The target is trafficking protein particle complex subunit 3 from Lygus hesperus.

Target sequence: MVDTATVSAATSLYNSLEKMNPEVFALLYGALVTQLLQDHHEPSKVNEELFEIGVSVGACLVEEYLARLSIHTCTSFHHVAQSTADAFSIFLGVQAAASAAAADDDWTSFHISFTHNPLNTFVQLPPSVKGLVYSNIYCGALVGALKAISIHAESNFIQDELYGDPVTTLLVVVRPSS

Starting minibinder sequence: MIEVFEALIDAIFEHFEKRIEKREDISEEEKKRKIKRLKELKKQLKKFLKDEKMSPETLAKKAINLIVEFFDDN

The two are predicted to dock like this:
Amino acid sequence: MVDTATVSAATSLYNSLEKMNPEVFALLYGALVTQLLQDHHEPSKVNEELFEIGVSVGACLVEEYLARLSIHTCTSFHHVAQSTADAFSIFLGVQAAASAAAADDDWTSFHISFTHNPLNTFVQLPPSVKGLVYSNIYCGALVGALKAISIHAESNFIQDELYGDPVTTLLVVVRPSS
Amino acid sequence: MIEVFEALIDAIFEHFEKRIEKREDISEEEKKRKIKRLKELKKQLKKFLKDEKMSPETLAKKAINLIVEFFDDN
């Protein structure tokens, strides 16, 4: 039943989150990135710290997401991918979509795509930050959330609107626990 | 309530608390003082987020100033 009832529940949760001010979210995150860049002279270290913070965020949010939507089972990686896209849509106020990577019927590799990443709203990056993955907190959040439900995955950006791509796309690769 | 903001704030401050605890170049007393200051800044930031009369621009400036103050002091 992926129909009116499911859409209605997700819409209700989204509306309850519309009180969140995306400008404050974007500015707080920008301040964090700026401070990390001042603390580290290497953008790759900033990427690692943003990822680590993201893991904690994702672990925290997954329990709230599951409780509010009463989602009981992720019986396939296709369902995991769709739930991940729904979570991005709900928590960020974007229209995220999931698609299988490389025609993978098992969905152990999938993409999460959306436009209008709210973190990009106020960003002006100097040339000296080459190699920075500004929104790397998202990859951390994906990994942290999936780990909290016993799914071990890796994630990275494959398209980023901040750096000139037409869409923001995250790759997620599920790893076997063995 | 804005769960994403609270989760982000909690995650940021927990992350830096753990980094302070792992430092070997400062005493345990200095670690305790820095962590206490970090928890106080976290409390102030959460208070600002609950102030419905504060404009988004003013809130963001106050949040940025608290974050900068912490990094400059450390």

All structures and binding outcomes here are computed predictions, not experimental measurements.

The first candidate carries P56D, in binder helix 3, where the proline rests against target N21. Predicted binding is about the same, and the starting design remains the running best. The aspartate hydrogen-bonds to the backbone of N21 and touches target V24, but these contacts appear to bring no net benefit.

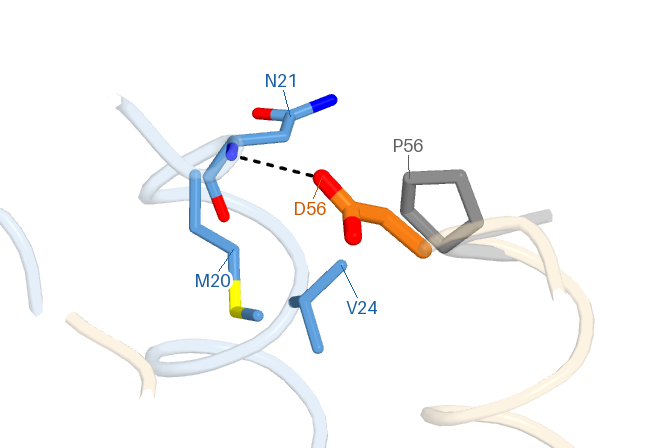
P56D near target N21 and V24, with the old binder overlaid on the new pose, the old side chain gray, the new one orange and target residues blue. Here and below, any dashes link polar atoms that lie close in one sampled model; only those that persist from model to model count as bonds in the text.

I2K replaces a helix 1 isoleucine that lies against target M20. The candidate performs much like the running best in silico and is not kept. The lysine touches target E18 instead, perhaps trading one modest contact for another.

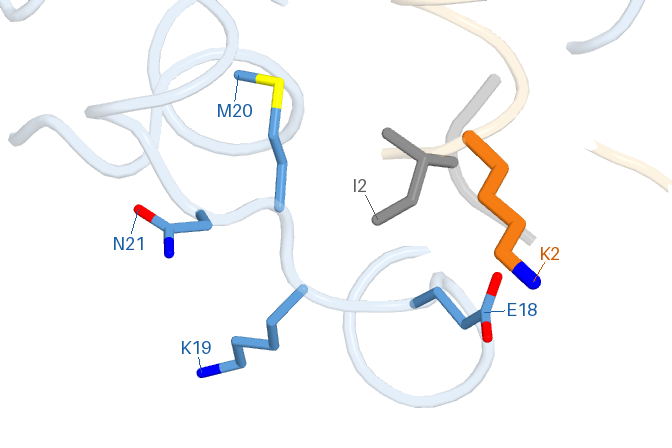
I2K with target E18, K19, M20 and N21.

F5R+L59F alters both helices: F5 contacts target M20, V24 and L28, while L59 meets V24. This candidate is predicted to bind far more weakly and is dropped. Neither new residue can be placed reliably. A charge on a nonpolar patch or crowding by the larger ring could be responsible, and the two effects cannot be separated.

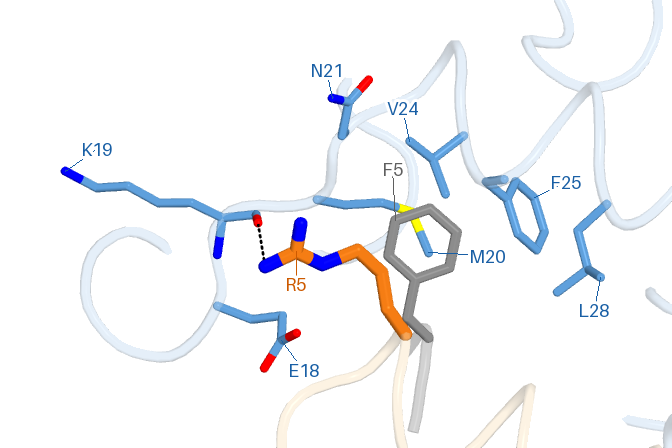
F5R with target M20, V24, F25 and L28.

V68I enlarges a helix 3 residue that has no consistent contact with the target. Expected binding is essentially unchanged, so valine stays. The isoleucine also makes no lasting contact, which probably explains the result.

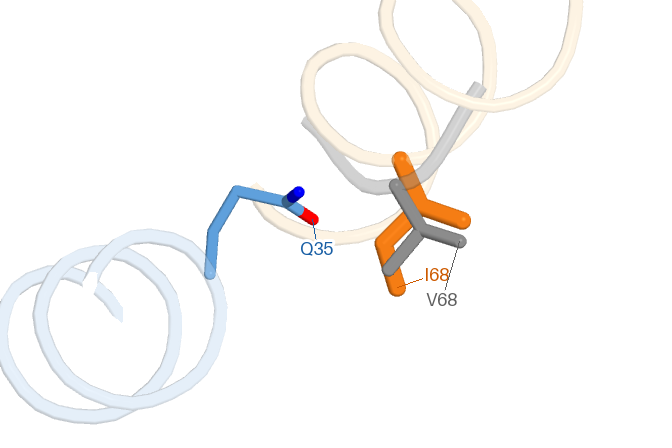
V68I with target Q35.

E3Q+P56D combines the replacement of the proline beside target N21 with a change in helix 1, where E3 forms a salt bridge with target R68 but lies against the like-charged E64. The pair leaves predicted binding about level and is set aside. Q3 touches target L17 and E64, and D56 again bonds to the N21 backbone. Removing the charge at position 3 plausibly gives up an attraction and a repulsion together.

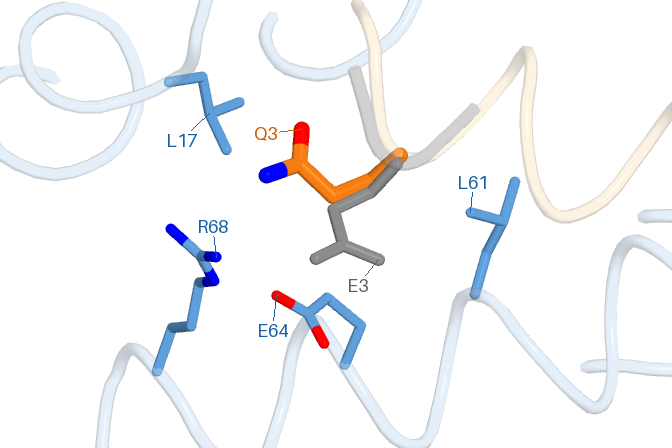
E3Q with target L17, L61, E64 and R68.

P56N puts a neutral amide in place of the proline that touches target N21. No clear change in binding is predicted, and the running best stands. The asparagine hydrogen-bonds to N21 and reaches target V24. As with aspartate, a polar contact here seems to be worth about as much as the proline's packing.

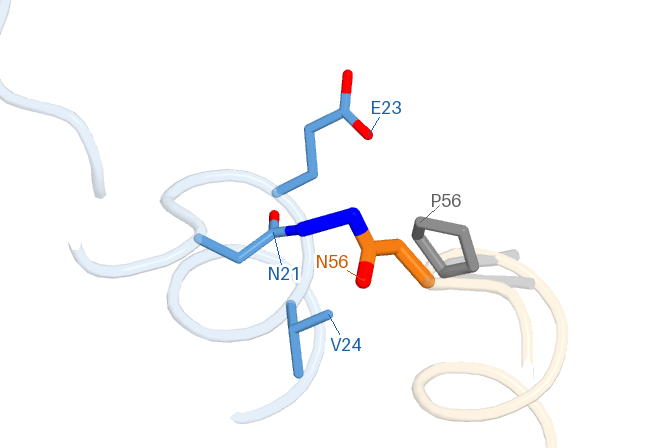
P56N with target N21, E23 and V24.

A7K lengthens a small helix 1 residue that sits against target C60 and L61. The candidate is expected to bind about as well as the running best and is not adopted. K7 forms a salt bridge with target E64. Binder L8, F16 and A63 gain contacts, while V4 loses target L61 and I12 loses L32, so the gains may be offset by lost packing.

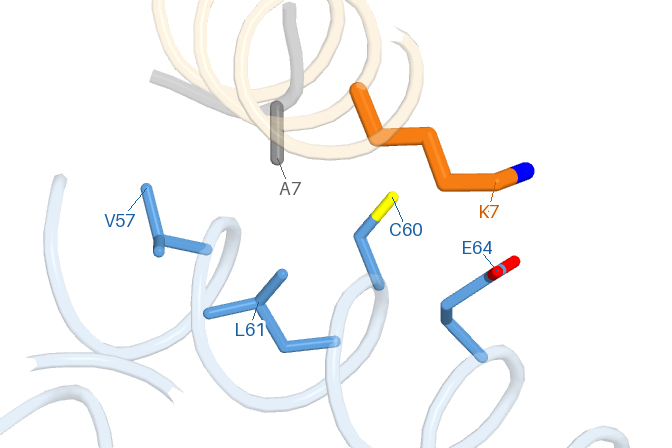
A7K with target V57, C60, L61 and E64.

In helix 3, I67D replaces an isoleucine that lies on target L28. The mutation is predicted to weaken binding greatly and is rejected. The aspartate's placement is uncertain, but a carboxylate facing leucine would likely shed water without finding a polar partner.

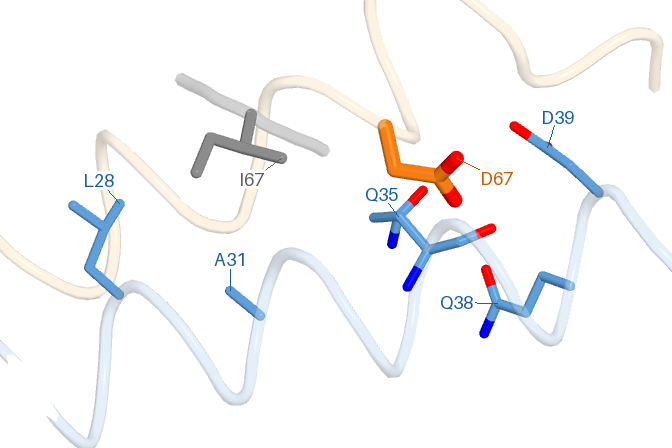
I67D, overlaid on the earlier design's pose, with target L28, A31 and Q35.

I12V shortens the helix 1 side chain that meets target L32. In silico the candidate is on a par with the running best, which is retained. The valine keeps L32 and adds target I53, while binder L59 reaches M20 and A63 reaches L28. Either branched nonpolar residue appears to suit this spot.

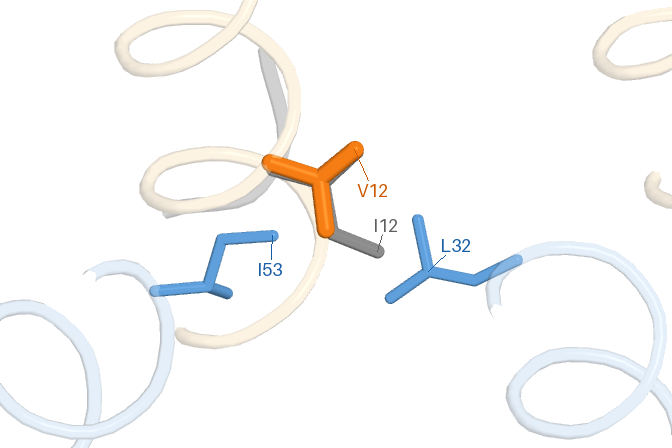
I12V with target L32 and I53.

A7M+I67A enlarges the alanine beside target C60 and L61 and trims the isoleucine on target L28. The result is expected to be a weaker binder and is discarded. The model gives no dependable position for either residue. Lost nonpolar contact at position 67 would fit the I67D result, and position 7 tolerates a long lysine, but a cost from methionine cannot be excluded.

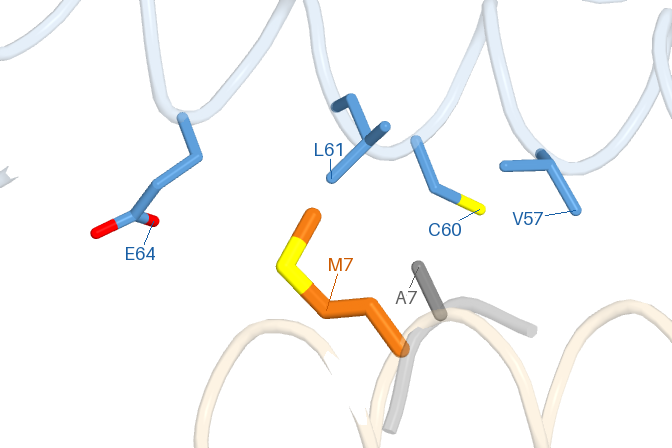
A7M with target V57, C60, L61 and E64.

I9V shortens a helix 1 residue that only grazes target L28. Predicted binding hardly moves, and isoleucine stays. The valine's contact is just as marginal, suggesting that little depends on the missing carbon.

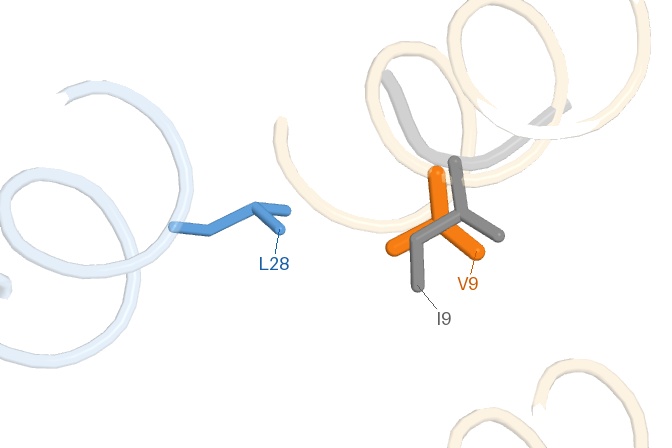
I9V with target L28.

V4L extends a helix 1 side chain nestled among target F25, L61 and F91. This candidate neither outperforms nor underperforms in silico and is not carried forward. The leucine keeps F25 and L61 but loses F91, so extra bulk does not seem to improve the fit.

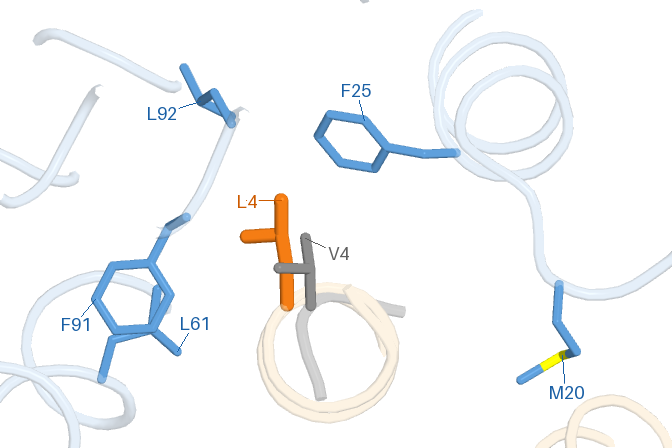
V4L with target F25, L61 and F91.

F5L replaces the helix 1 ring that contacts target M20, V24 and L28. The candidate is predicted to bind more tightly and becomes the running best. L5 lies against target V24 and F25, and binder I9 now settles onto L28. A smaller side chain that is still nonpolar may let the helix seat more closely.

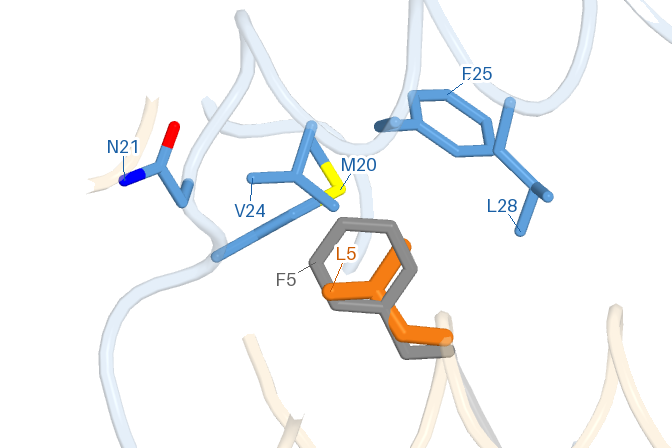
F5L with target M20, V24, F25 and L28.

V4T+F16R, built on F5L, changes two helix 1 residues: V4 contacts target F25, L61 and F91, and F16 contacts target L32. The pair outperforms the running best in silico, and both mutations are kept. T4 retains F25 and hydrogen-bonds to the F91 backbone, while R16 forms a salt bridge with target D39. Binder A11 gains target I53 and binder F71 gains L32 and L36, although L5 loses V24. Threonine offers a valine-like shape with a hydroxyl, and arginine complements an acidic residue, so either or both could account for the gain.

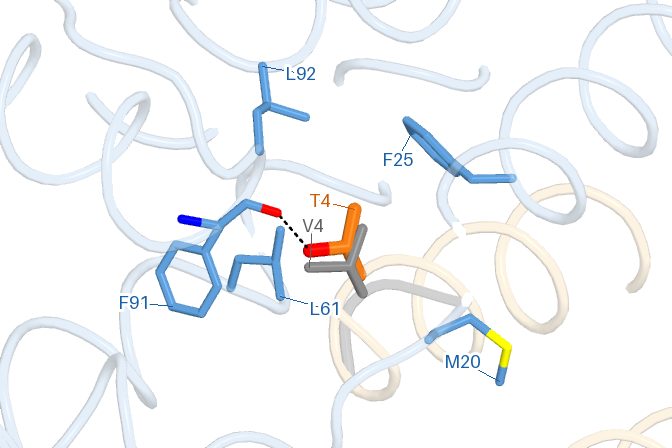
V4T with target M20, F25, L61 and F91.

H15F replaces a helix 1 histidine that hydrogen-bonds to target E49 and lies against E49 and I53. The mutation is predicted to strengthen binding and joins the running best. F15 gives up the hydrogen bond but contacts target L32, Q35, L36 and I53, a mostly nonpolar surface that probably suits phenylalanine better. At the other end of the helix, binder M1 shifts from target M20 and L92 to L17, R68 and I90, and E3 loses L17.

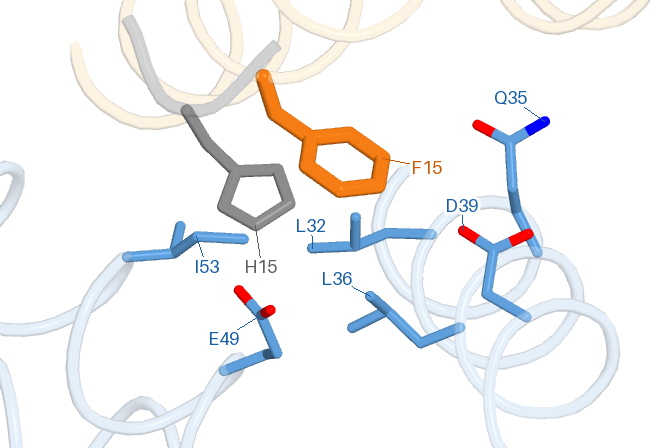
H15F with target L32, Q35, L36, E49 and I53.

M1G+P56D removes the N-terminal side chain, which contacts target L17, R68, I90 and F91, and replaces the proline whose backbone now hydrogen-bonds to target N21. The candidate is expected to be a much weaker binder and is not kept. G1 retains only a backbone hydrogen bond with F91, and D56 scarcely reaches N21. Binder F15 loses target L32 and R16 loses Q35, despite new contacts for I9, F15 and R19. Lost methionine packing is the likelier cause, since P56D alone is neutral in the starting design, but neither mutation is tested alone in this background.

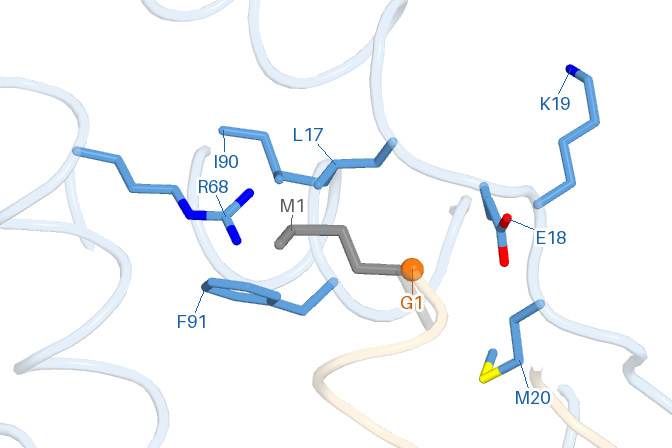
M1G with target L17, R68, I90 and F91.

The best design overall carries V4T+F5L+H15F+F16R. It has a confidently modelled interface and is predicted to bind far more tightly than the starting design.

Final sequence: MIETLEALIDAIFEFREKRIEKREDISEEEKKRKIKRLKELKKQLKKFLKDEKMSPETLAKKAINLIVEFFDDN

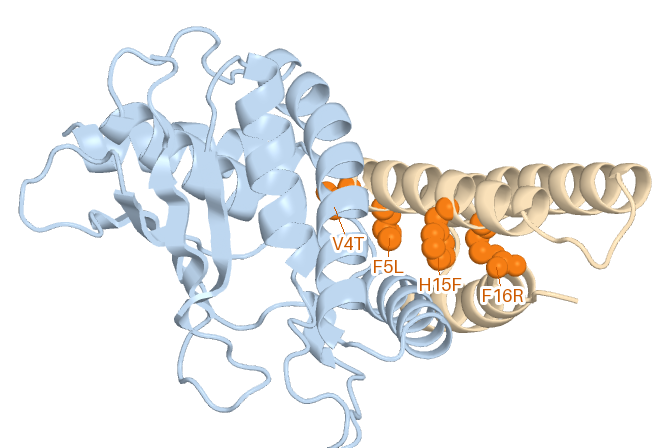
The final complex, with the target pale blue, the binder pale orange and the side chains that differ from the start as orange spheres.

For this target, the predictions favor a nonpolar center with polar partners at its edges. Binder L5, L8 and I12 cover target M20, V24, F25, L28 and L32, with leucine preferred to phenylalanine at position 5. Phenylalanine is preferred to histidine at position 15, against target L32, L36 and I53. From helix 3, I67 and F71 supply sizeable nonpolar side chains for the target stretch from L27 to Q35.

At one edge, the favored design has methionine at position 1 against target L17 and I90, and a small hydroxyl-bearing residue at position 4 for the F91 backbone. At the other, it has long basic residues: in the final model, binder R16 hydrogen-bonds to target Q35 and R19 pairs with D39. The benefit of T4 and R16 is seen only jointly.

The substitutions tried at binder positions 2, 3, 9, 56 and 68 offer no predicted gain, nor do A7K, I12V and V4L. The clearest change to avoid is an acidic residue at position 67. Evidence from paired mutations also cautions against a charge at position 5, added bulk at 59, and stripping the side chain at 1 or 67.